How does a binder grip a surface where a run of glycines leaves a strand's backbone exposed, with hydrophobic side chains and an acidic helix alongside? That is the chemical problem posed by this site on a DUF469 domain-containing protein from Piscirickettsiaceae.

Target sequence: MATRSRRLRKKLYLDEFSVYGFEVKAQCSLKNGQSYDEFIDSFLDFIERRGLLFGGGGELDRFDGFIASQQRYGSPDEDDRQAVKEWLERHCTDCEISDLVNAYYG

Starting nanobody, numbered sequentially rather than by an antibody scheme: QVQLQESGGGLVQPGGSLRLSCAASGSIESFSSVGWYRQPPGKQREWVATIFINGGPFYADSVKGRFAISRDNAKNTVYLQMNDLKPEDTAVYYCNAFERSRFSWGQGTQVTVSS

Backbone model:
């Protein structure tokens, strides 16, 4: 029975090269005249300081997307997920943070 | 500001397939991520899939195993291959490009899954 080579597993993000992340949805009531651009810049600064990336979209006071590691084969851990959840809960009135999920496969 | 144009939507029966395309007026390599969103009738827009410049794709749980996002940097085009379509996939699908506090959105393409 043929097994996938290490090169193929790495190219396909399989097995030891599996990557995880989590989904974020947020509806924010911005505080004290804070603009949406200022809020997003603050969020991205926080994400980047943890070695993470955000990819997604937003408009007005809402955004949704996915958080992953800055490292190609890295993943956020539960501490990262919890920190992002707590950050968003301080700045948003309604947010949903998924569990850590495989980035490529169900 | 890059311009995004979606195409490939249409009417399809449950179980069918469609391939959406998103053509960009400039280099998609200049964005940290590009992706797809959809807005079902009477609902808020929701994330579907994202592909990062330095990584592979990520998918919402509702589409994993059925949808595949890809990009062709030489053509500045992003694709969404949608298989095993369900009535719940009925929505306007939007292409998105993201780079540090800037979002670029296409106009949307309608996908209707109905028997």
């Amino acid at each position: 029975m043929a097994t996938r080579s290490r090169r193929l597993r790495k190219k396909l993000y399989l097995d030891e090269f599996s990557v995880y992340g989590f989904e974020v949805k947020a509806q924010c009531s911005l505080k004290n005249g804070q603009s949406y651009d200022e809020f997003i810049d603050s969020f991205l600064d926080f994400i980047e300081r943890r070695g993470l990336l955000f990819g997604g979209g937003g408009e007005l006071d809402r955004f949704d997307g996915f958080i992953a590691s800055q490292q190609r084969y890295g993943s956020p851990d539960e501490d990262d997920r919890q920190a992002v959840k707590e950050w968003l809960e301080r700045h948003c009135t309604d947010c949903e943070i998924s569990d850590l999920v495989n980035a490529y496969y169900g | 500001q890059v311009q995004l144009q979606e195409s490939g939507g249409g009417l399809v029966q449950p179980g069918g397939s469609l391939r959406l395309s998103c053509a960009a007026s400039g280099s998609i390599e200049s964005f940290s991520s590009v992706g797809w969103y959809r807005q079902p009738p009477g609902k808020q827009r929701e994330w579907v899939a994202t592909i990062f410049i330095n990584g592979g794709p990520f998918y919402a749980d509702s589409v994993k195993g059925r949808f595949a996002i890809s990009r062709d940097n030489a053509k500045n085009t992003v694709y969404l291959q949608m298989n095993d379509l369900k009535p719940e996939d009925t929505a306007v699908y939007y292409c998105n490009a993201f780079e540090r506090s800037r979002f670029s959105w296409g106009q949307g393409t309608q996908v209707t899954v109905s028997s």

All structures and outcomes here come from computation, not from experiment. Each variant is compared with its parent, the best design so far.

Problem: What does F103L in CDR3 do?

Solution: Predicted binding is stronger, and the variant becomes the parent. Binder Phe103 lies across target Gly56, Gly57 and Gly58, whereas leucine meets only Gly57. These contacts alone do not explain the gain.

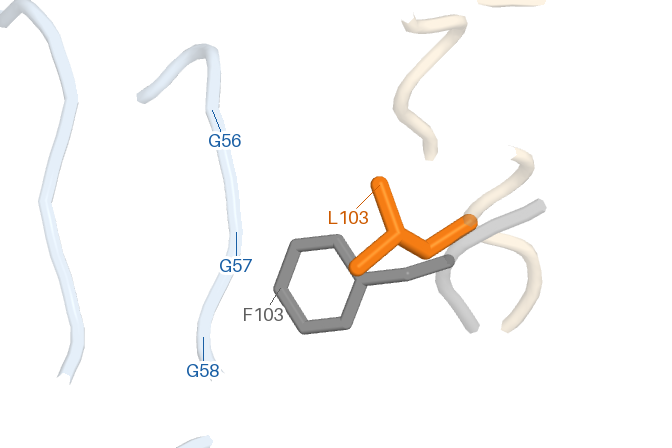
F103L beside target Gly56, Gly57 and Gly58, with the old side chain gray, the new one orange and target residues blue. Here and below, any dashes link polar atoms that lie close in one sampled model; only those that persist from model to model count as bonds in the text.

Problem: How does S101R in CDR3 fare?

Solution: It ranks better and is kept. The serine has no stable partner, while arginine forms salt bridges with target Asp41, Asp45 and Glu48 and rests against Leu44. Binder Arg102 also gains salt bridges, though Arg100 loses one. A long, positive side chain probably suits this acidic helix.

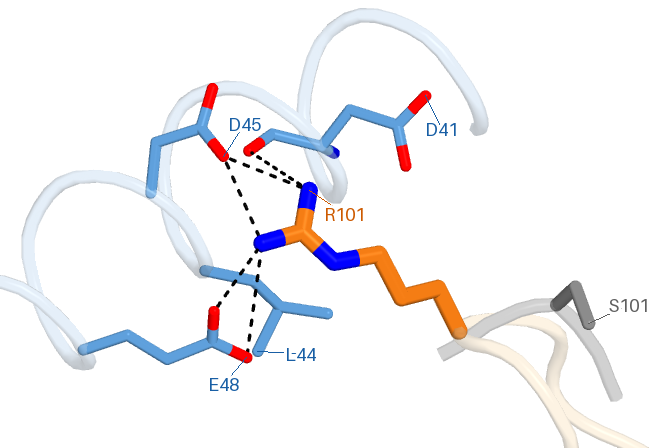
S101R with target Asp41, Leu44, Asp45 and Glu48.

Problem: What follows from S33D in CDR1 with Y59L in CDR2?

Solution: The modelled interface deteriorates sharply, so the parent stays. Binder residue 33 only grazes target Phe54 to Gly56 either way, and residue 59 loses its packing against target Tyr104. That loss or an unpaired charge near the strand could be responsible.

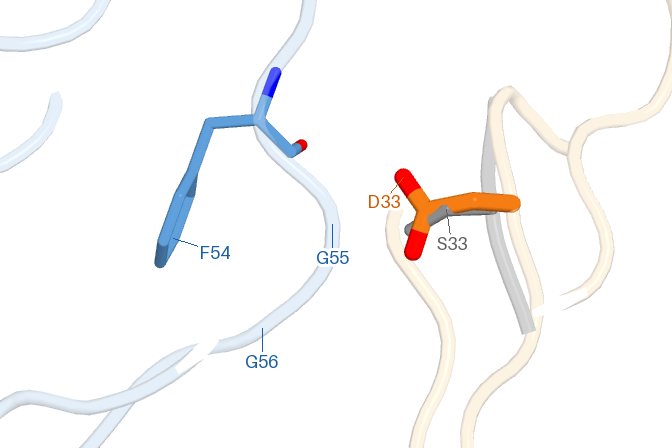
S33D near target Phe54, Gly55 and Gly56.

Problem: What happens with F52L in CDR2 and F98L in CDR3?

Solution: The variant ranks far worse and is dropped. Binder Phe52 covers target Leu53, Phe54, Gly55, Phe66 and Ala68; leucine retains only Gly55. Binder residue 98 leaves target Ile40 and the strand for Leu44, and the nanobody shifts. Lost aromatic coverage is a likely cause, though neither substitution is isolated.

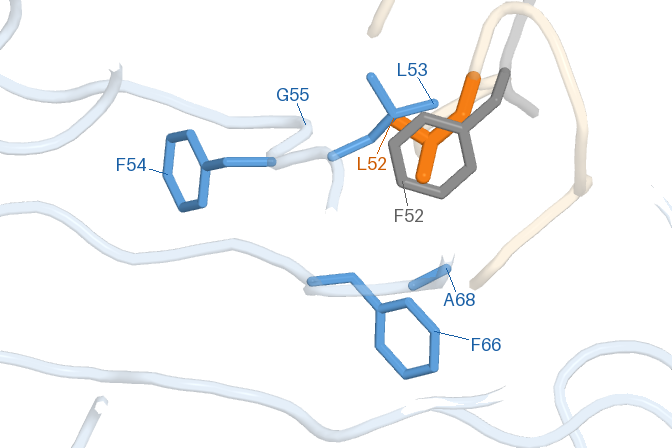
F52L with target Leu53 to Gly55, Phe66 and Ala68.

Problem: How does P57I in CDR2 affect the design?

Solution: The modelled interface improves, and isoleucine carries forward. Proline's contact with target Tyr13 gives way to packing against Tyr105 and a backbone-to-backbone hydrogen bond with Tyr104. Binder Asn54 also gains bonds to the target backbone. Proline lacks an amide hydrogen and constrains the loop, so replacing it may enable these bonds.

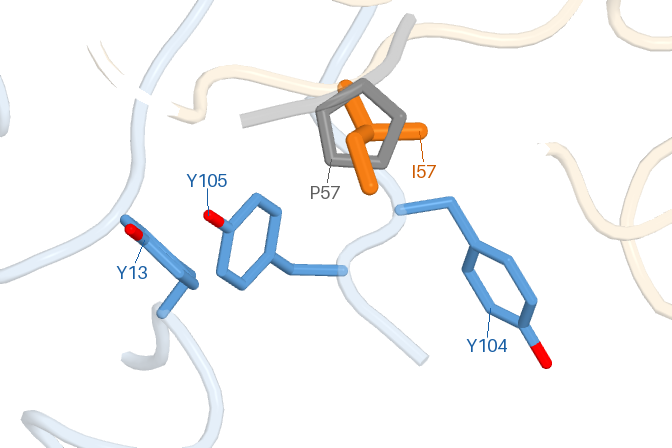
P57I among target Tyr13, Tyr104 and Tyr105.

Problem: What comes of G56N in CDR2 with F98T in CDR3?

Solution: Predicted binding strengthens, and both are kept. Where glycine made little contact, binder Asn56 hydrogen-bonds to target Tyr105 and the Arg72 backbone. Binder Thr98 trades the ring's packing for a bond to the backbone of target Phe54, and binder Ser33 and Tyr37 also bond to that strand. Satisfying exposed backbone plausibly helps, but the credit belongs to the pair.

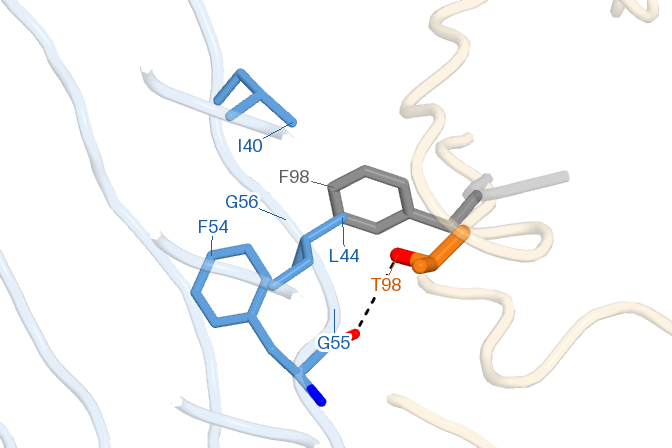
F98T with target Ile40, Leu44 and Phe54 to Gly56.

Problem: What do N56Q and Y59H, both in CDR2, do?

Solution: The ranking hardly moves, and the parent stays. Glutamine gives up target Tyr105 but reaches Tyr13, Val19 and more backbone around Arg72. Histidine loses the tyrosine's packing against target Tyr104. Gains and losses may cancel.

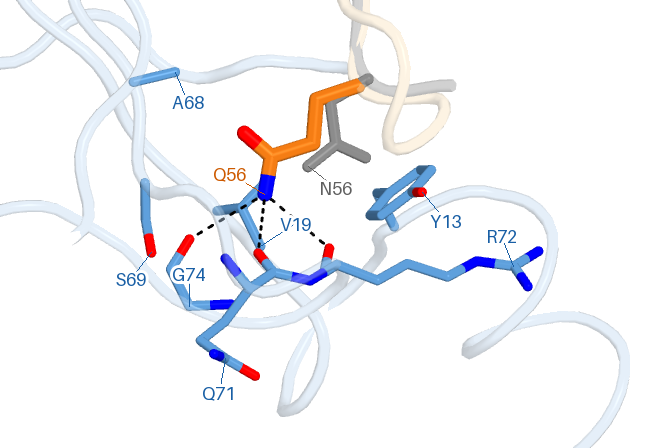
N56Q with target Tyr13, Val19, Gln71, Arg72 and Gly74.

Problem: How does T50I in CDR2 compare with the parent?

Solution: Predicted binding is about the same, so threonine remains. It only brushes target Phe66, while isoleucine packs against Phe66 and Gly55. Extra hydrophobic contact here apparently adds little.

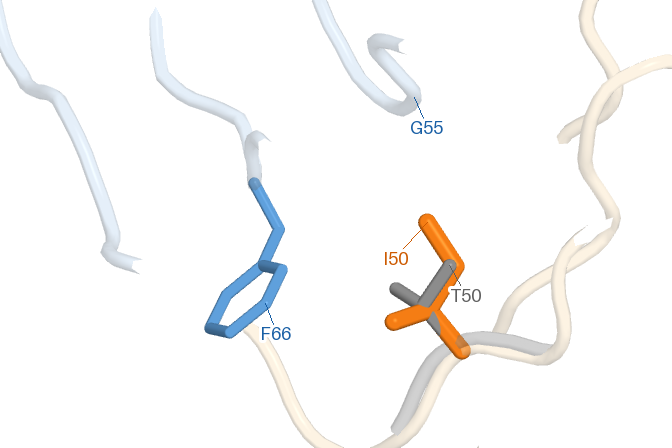
T50I beside target Gly55 and Phe66.

Problem: What is the effect of F58R in CDR2?

Solution: The variant ranks about level and is not adopted. Phenylalanine spans a broad target patch including Val19 to Gly21, Phe66 and Ala103. Arginine keeps Phe66 and Ala103 and hydrogen-bonds to the latter's backbone, perhaps offsetting the smaller footprint.

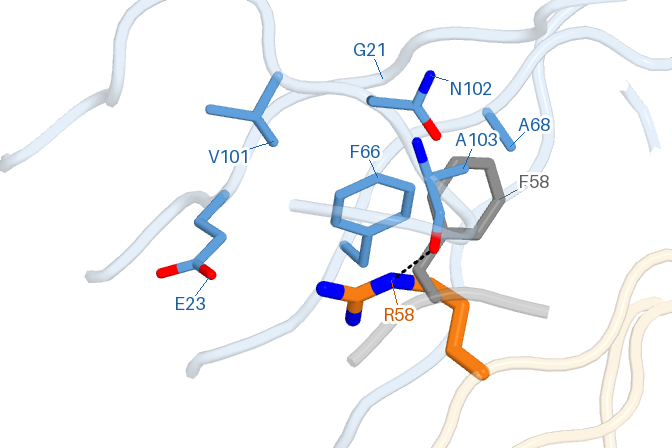
F58R with target Gly21, Glu23, Phe66 and Ala103.

Problem: What about F58L in CDR2 with L103V in CDR3?

Solution: Predicted binding is far weaker, and both are discarded. Binder Leu58 holds only target Phe66 and Ala103, without arginine's hydrogen bond. Binder Val103 keeps target Ile40 but loses Phe54. Shrinking both side chains probably removes packing with too little in return.

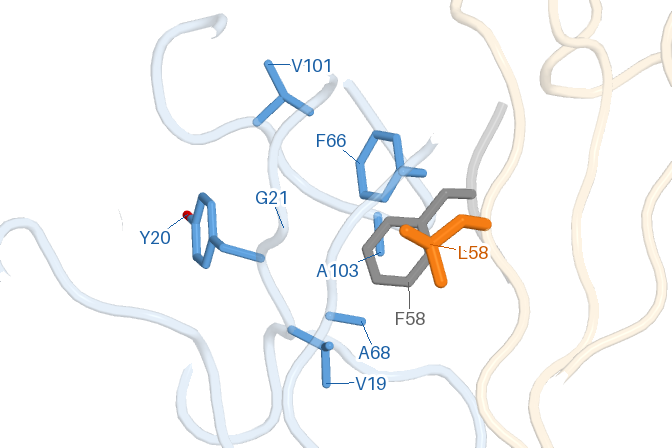
F58L with target Val19 to Gly21, Phe66 and Ala103.

Problem: How do F52Y and I57M in CDR2 fare together?

Solution: The modelled interface is about as good as before, and neither is retained. Tyrosine preserves most of the ring's packing and adds a bond to the backbone of target Phe66. Methionine loses isoleucine's backbone bond with target Tyr104, possibly evening the balance.

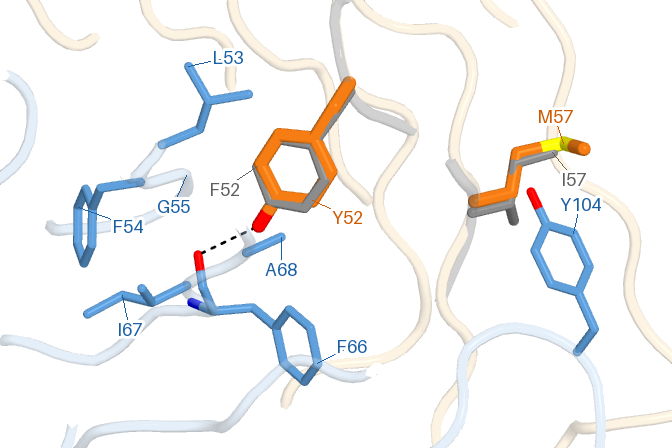
F52Y and I57M with target Leu53, Phe66, Ala68 and Tyr104.

Problem: What results from F52L in CDR2 with N96L in CDR3?

Solution: The design ranks far worse, leaving the parent in place. Binder Leu52 keeps target Leu53 but loses Phe54, Phe66 and Ala68. Leucine at binder position 96 cannot reproduce asparagine's hydrogen bond to the target Gly56 backbone. Both variants containing F52L fall steeply, suggesting that the ring matters, although each carries another substitution.

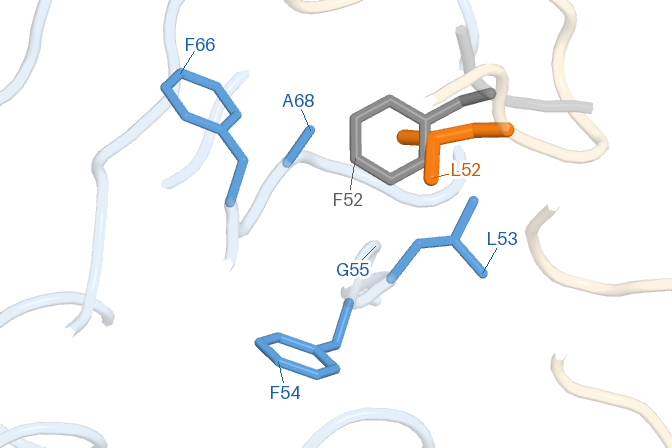
F52L facing target Leu53, Phe54, Phe66 and Ala68.

Problem: What happens when F58R in CDR2 accompanies L103F in CDR3?

Solution: Predicted binding is stronger, and both enter the parent. Binder Arg58 again covers less than phenylalanine, but now forms a salt bridge with target Glu23. Binder Phe103 extends leucine's contacts with target Ile40 and Phe54 to Leu44, Gly57, Gly58 and Phe63.

Since F58R alone was neutral in this parent, the restored ring appears to make the difference, at least alongside arginine. Leucine was preferred earlier, so context seems to matter; perhaps replacing binder Phe98 with threonine made room.

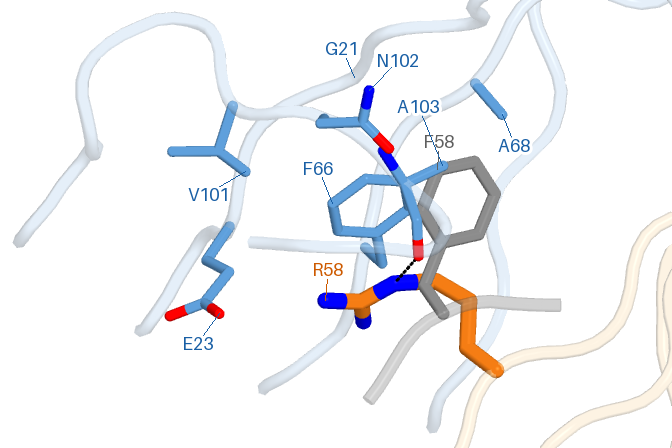
F58R beside target Glu23, Phe66 and Ala103.

Problem: What does S33G in CDR1 do?

Solution: The ranking is essentially unchanged, and serine stays. Glycine loses the hydrogen bond to the backbone of target Phe54, which suggests that this particular bond is dispensable.

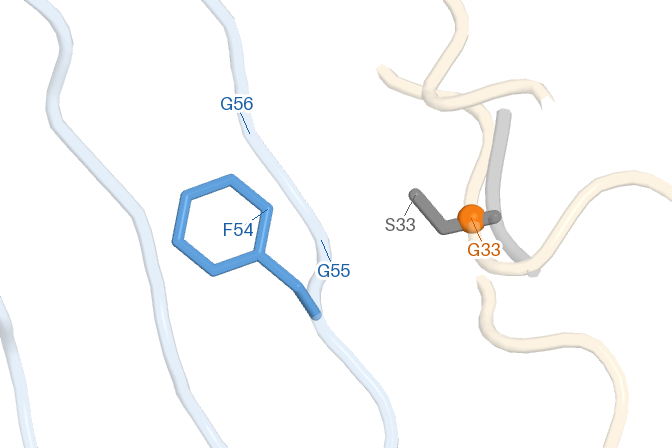
S33G near target Phe54, Gly55 and Gly56.

Problem: How does R58S in CDR2 with F103W in CDR3 turn out?

Solution: The modelled interface deteriorates, and the pair is dropped. Serine loses the salt bridge to target Glu23 and the bond to Ala103. Tryptophan keeps much of phenylalanine's packing and bonds to the target Gly58 backbone, but loses Leu44. Either the missing arginine or the larger ring may be the cost.

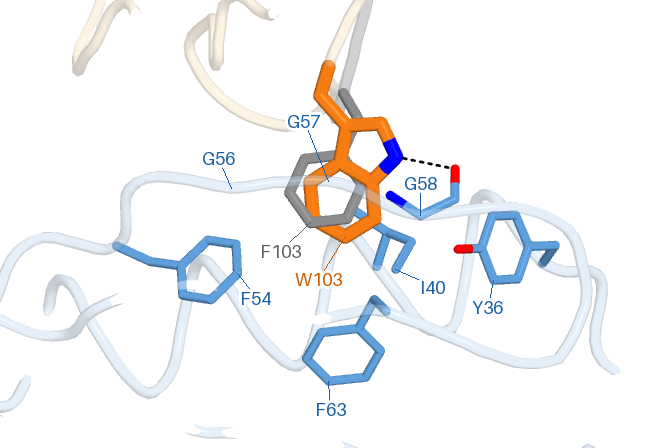
F103W with target Ile40, Phe54, Gly56 to Gly58 and Phe63.

Problem: What is the effect of G55M in CDR2 with T98L in CDR3?

Solution: Predicted binding is weaker, so the parent stands. Methionine packs against target Arg72, which glycine scarcely reaches. Leucine keeps target Phe54 but loses threonine's contact with Leu44 and its bond, in this parent, to the Gly56 backbone. Removing a hydroxyl beside the strand may hurt, as may losing glycine's flexibility.

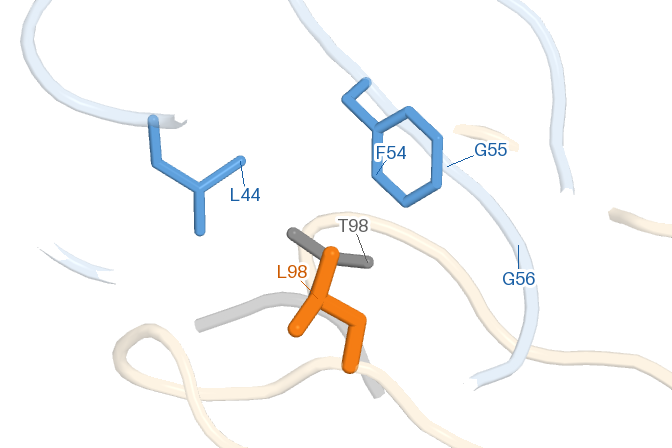
T98L with target Leu44 and Phe54 to Gly56.

The best design carries G56N, P57I, F58R, F98T and S101R, with phenylalanine restored at position 103. It ranks far better than the start, and its interface is predicted with confidence.

Final sequence: QVQLQESGGGLVQPGGSLRLSCAASGSIESFSSVGWYRQPPGKQREWVATIFINGNIRYADSVKGRFAISRDNAKNTVYLQMNDLKPEDTAVYYCNATERRRFSWGQGTQVTVSS

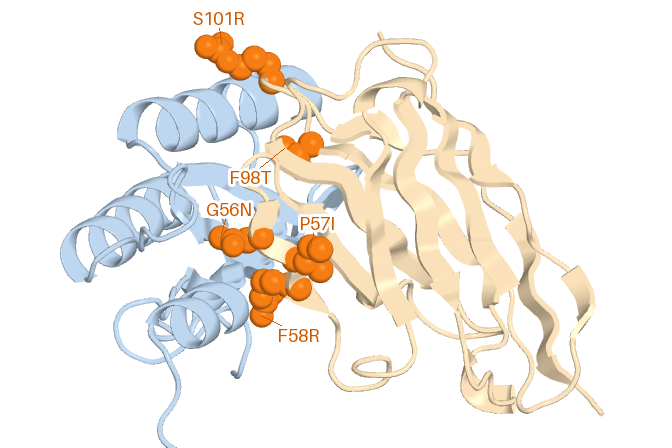
The final complex, with the target pale blue, the binder pale orange and side chains that differ from the start as orange spheres.

The predictions favor positive side chains facing the target's acids: binder Arg101 at Asp41 and Asp45, supported by binder Arg100, Arg45 and Arg58 at target Glu48, Glu59 and Glu23, respectively. They favor an aromatic ring at binder position 52, over target Leu53 and Phe66, and, in the final setting, phenylalanine at 103, against target Ile40, Leu44, Phe54 and Phe63. Exposed target backbone is met by the binder's polar Tyr37, Asn54, Asn56 and Thr98 and by the main chain of Ile57.

The changes to avoid, all seen only in paired substitutions, are leucine at binder position 52, leucine replacing the polar residues at 96 or 98, aspartate at 33, and smaller side chains at 58 that surrender contacts without adding a bond.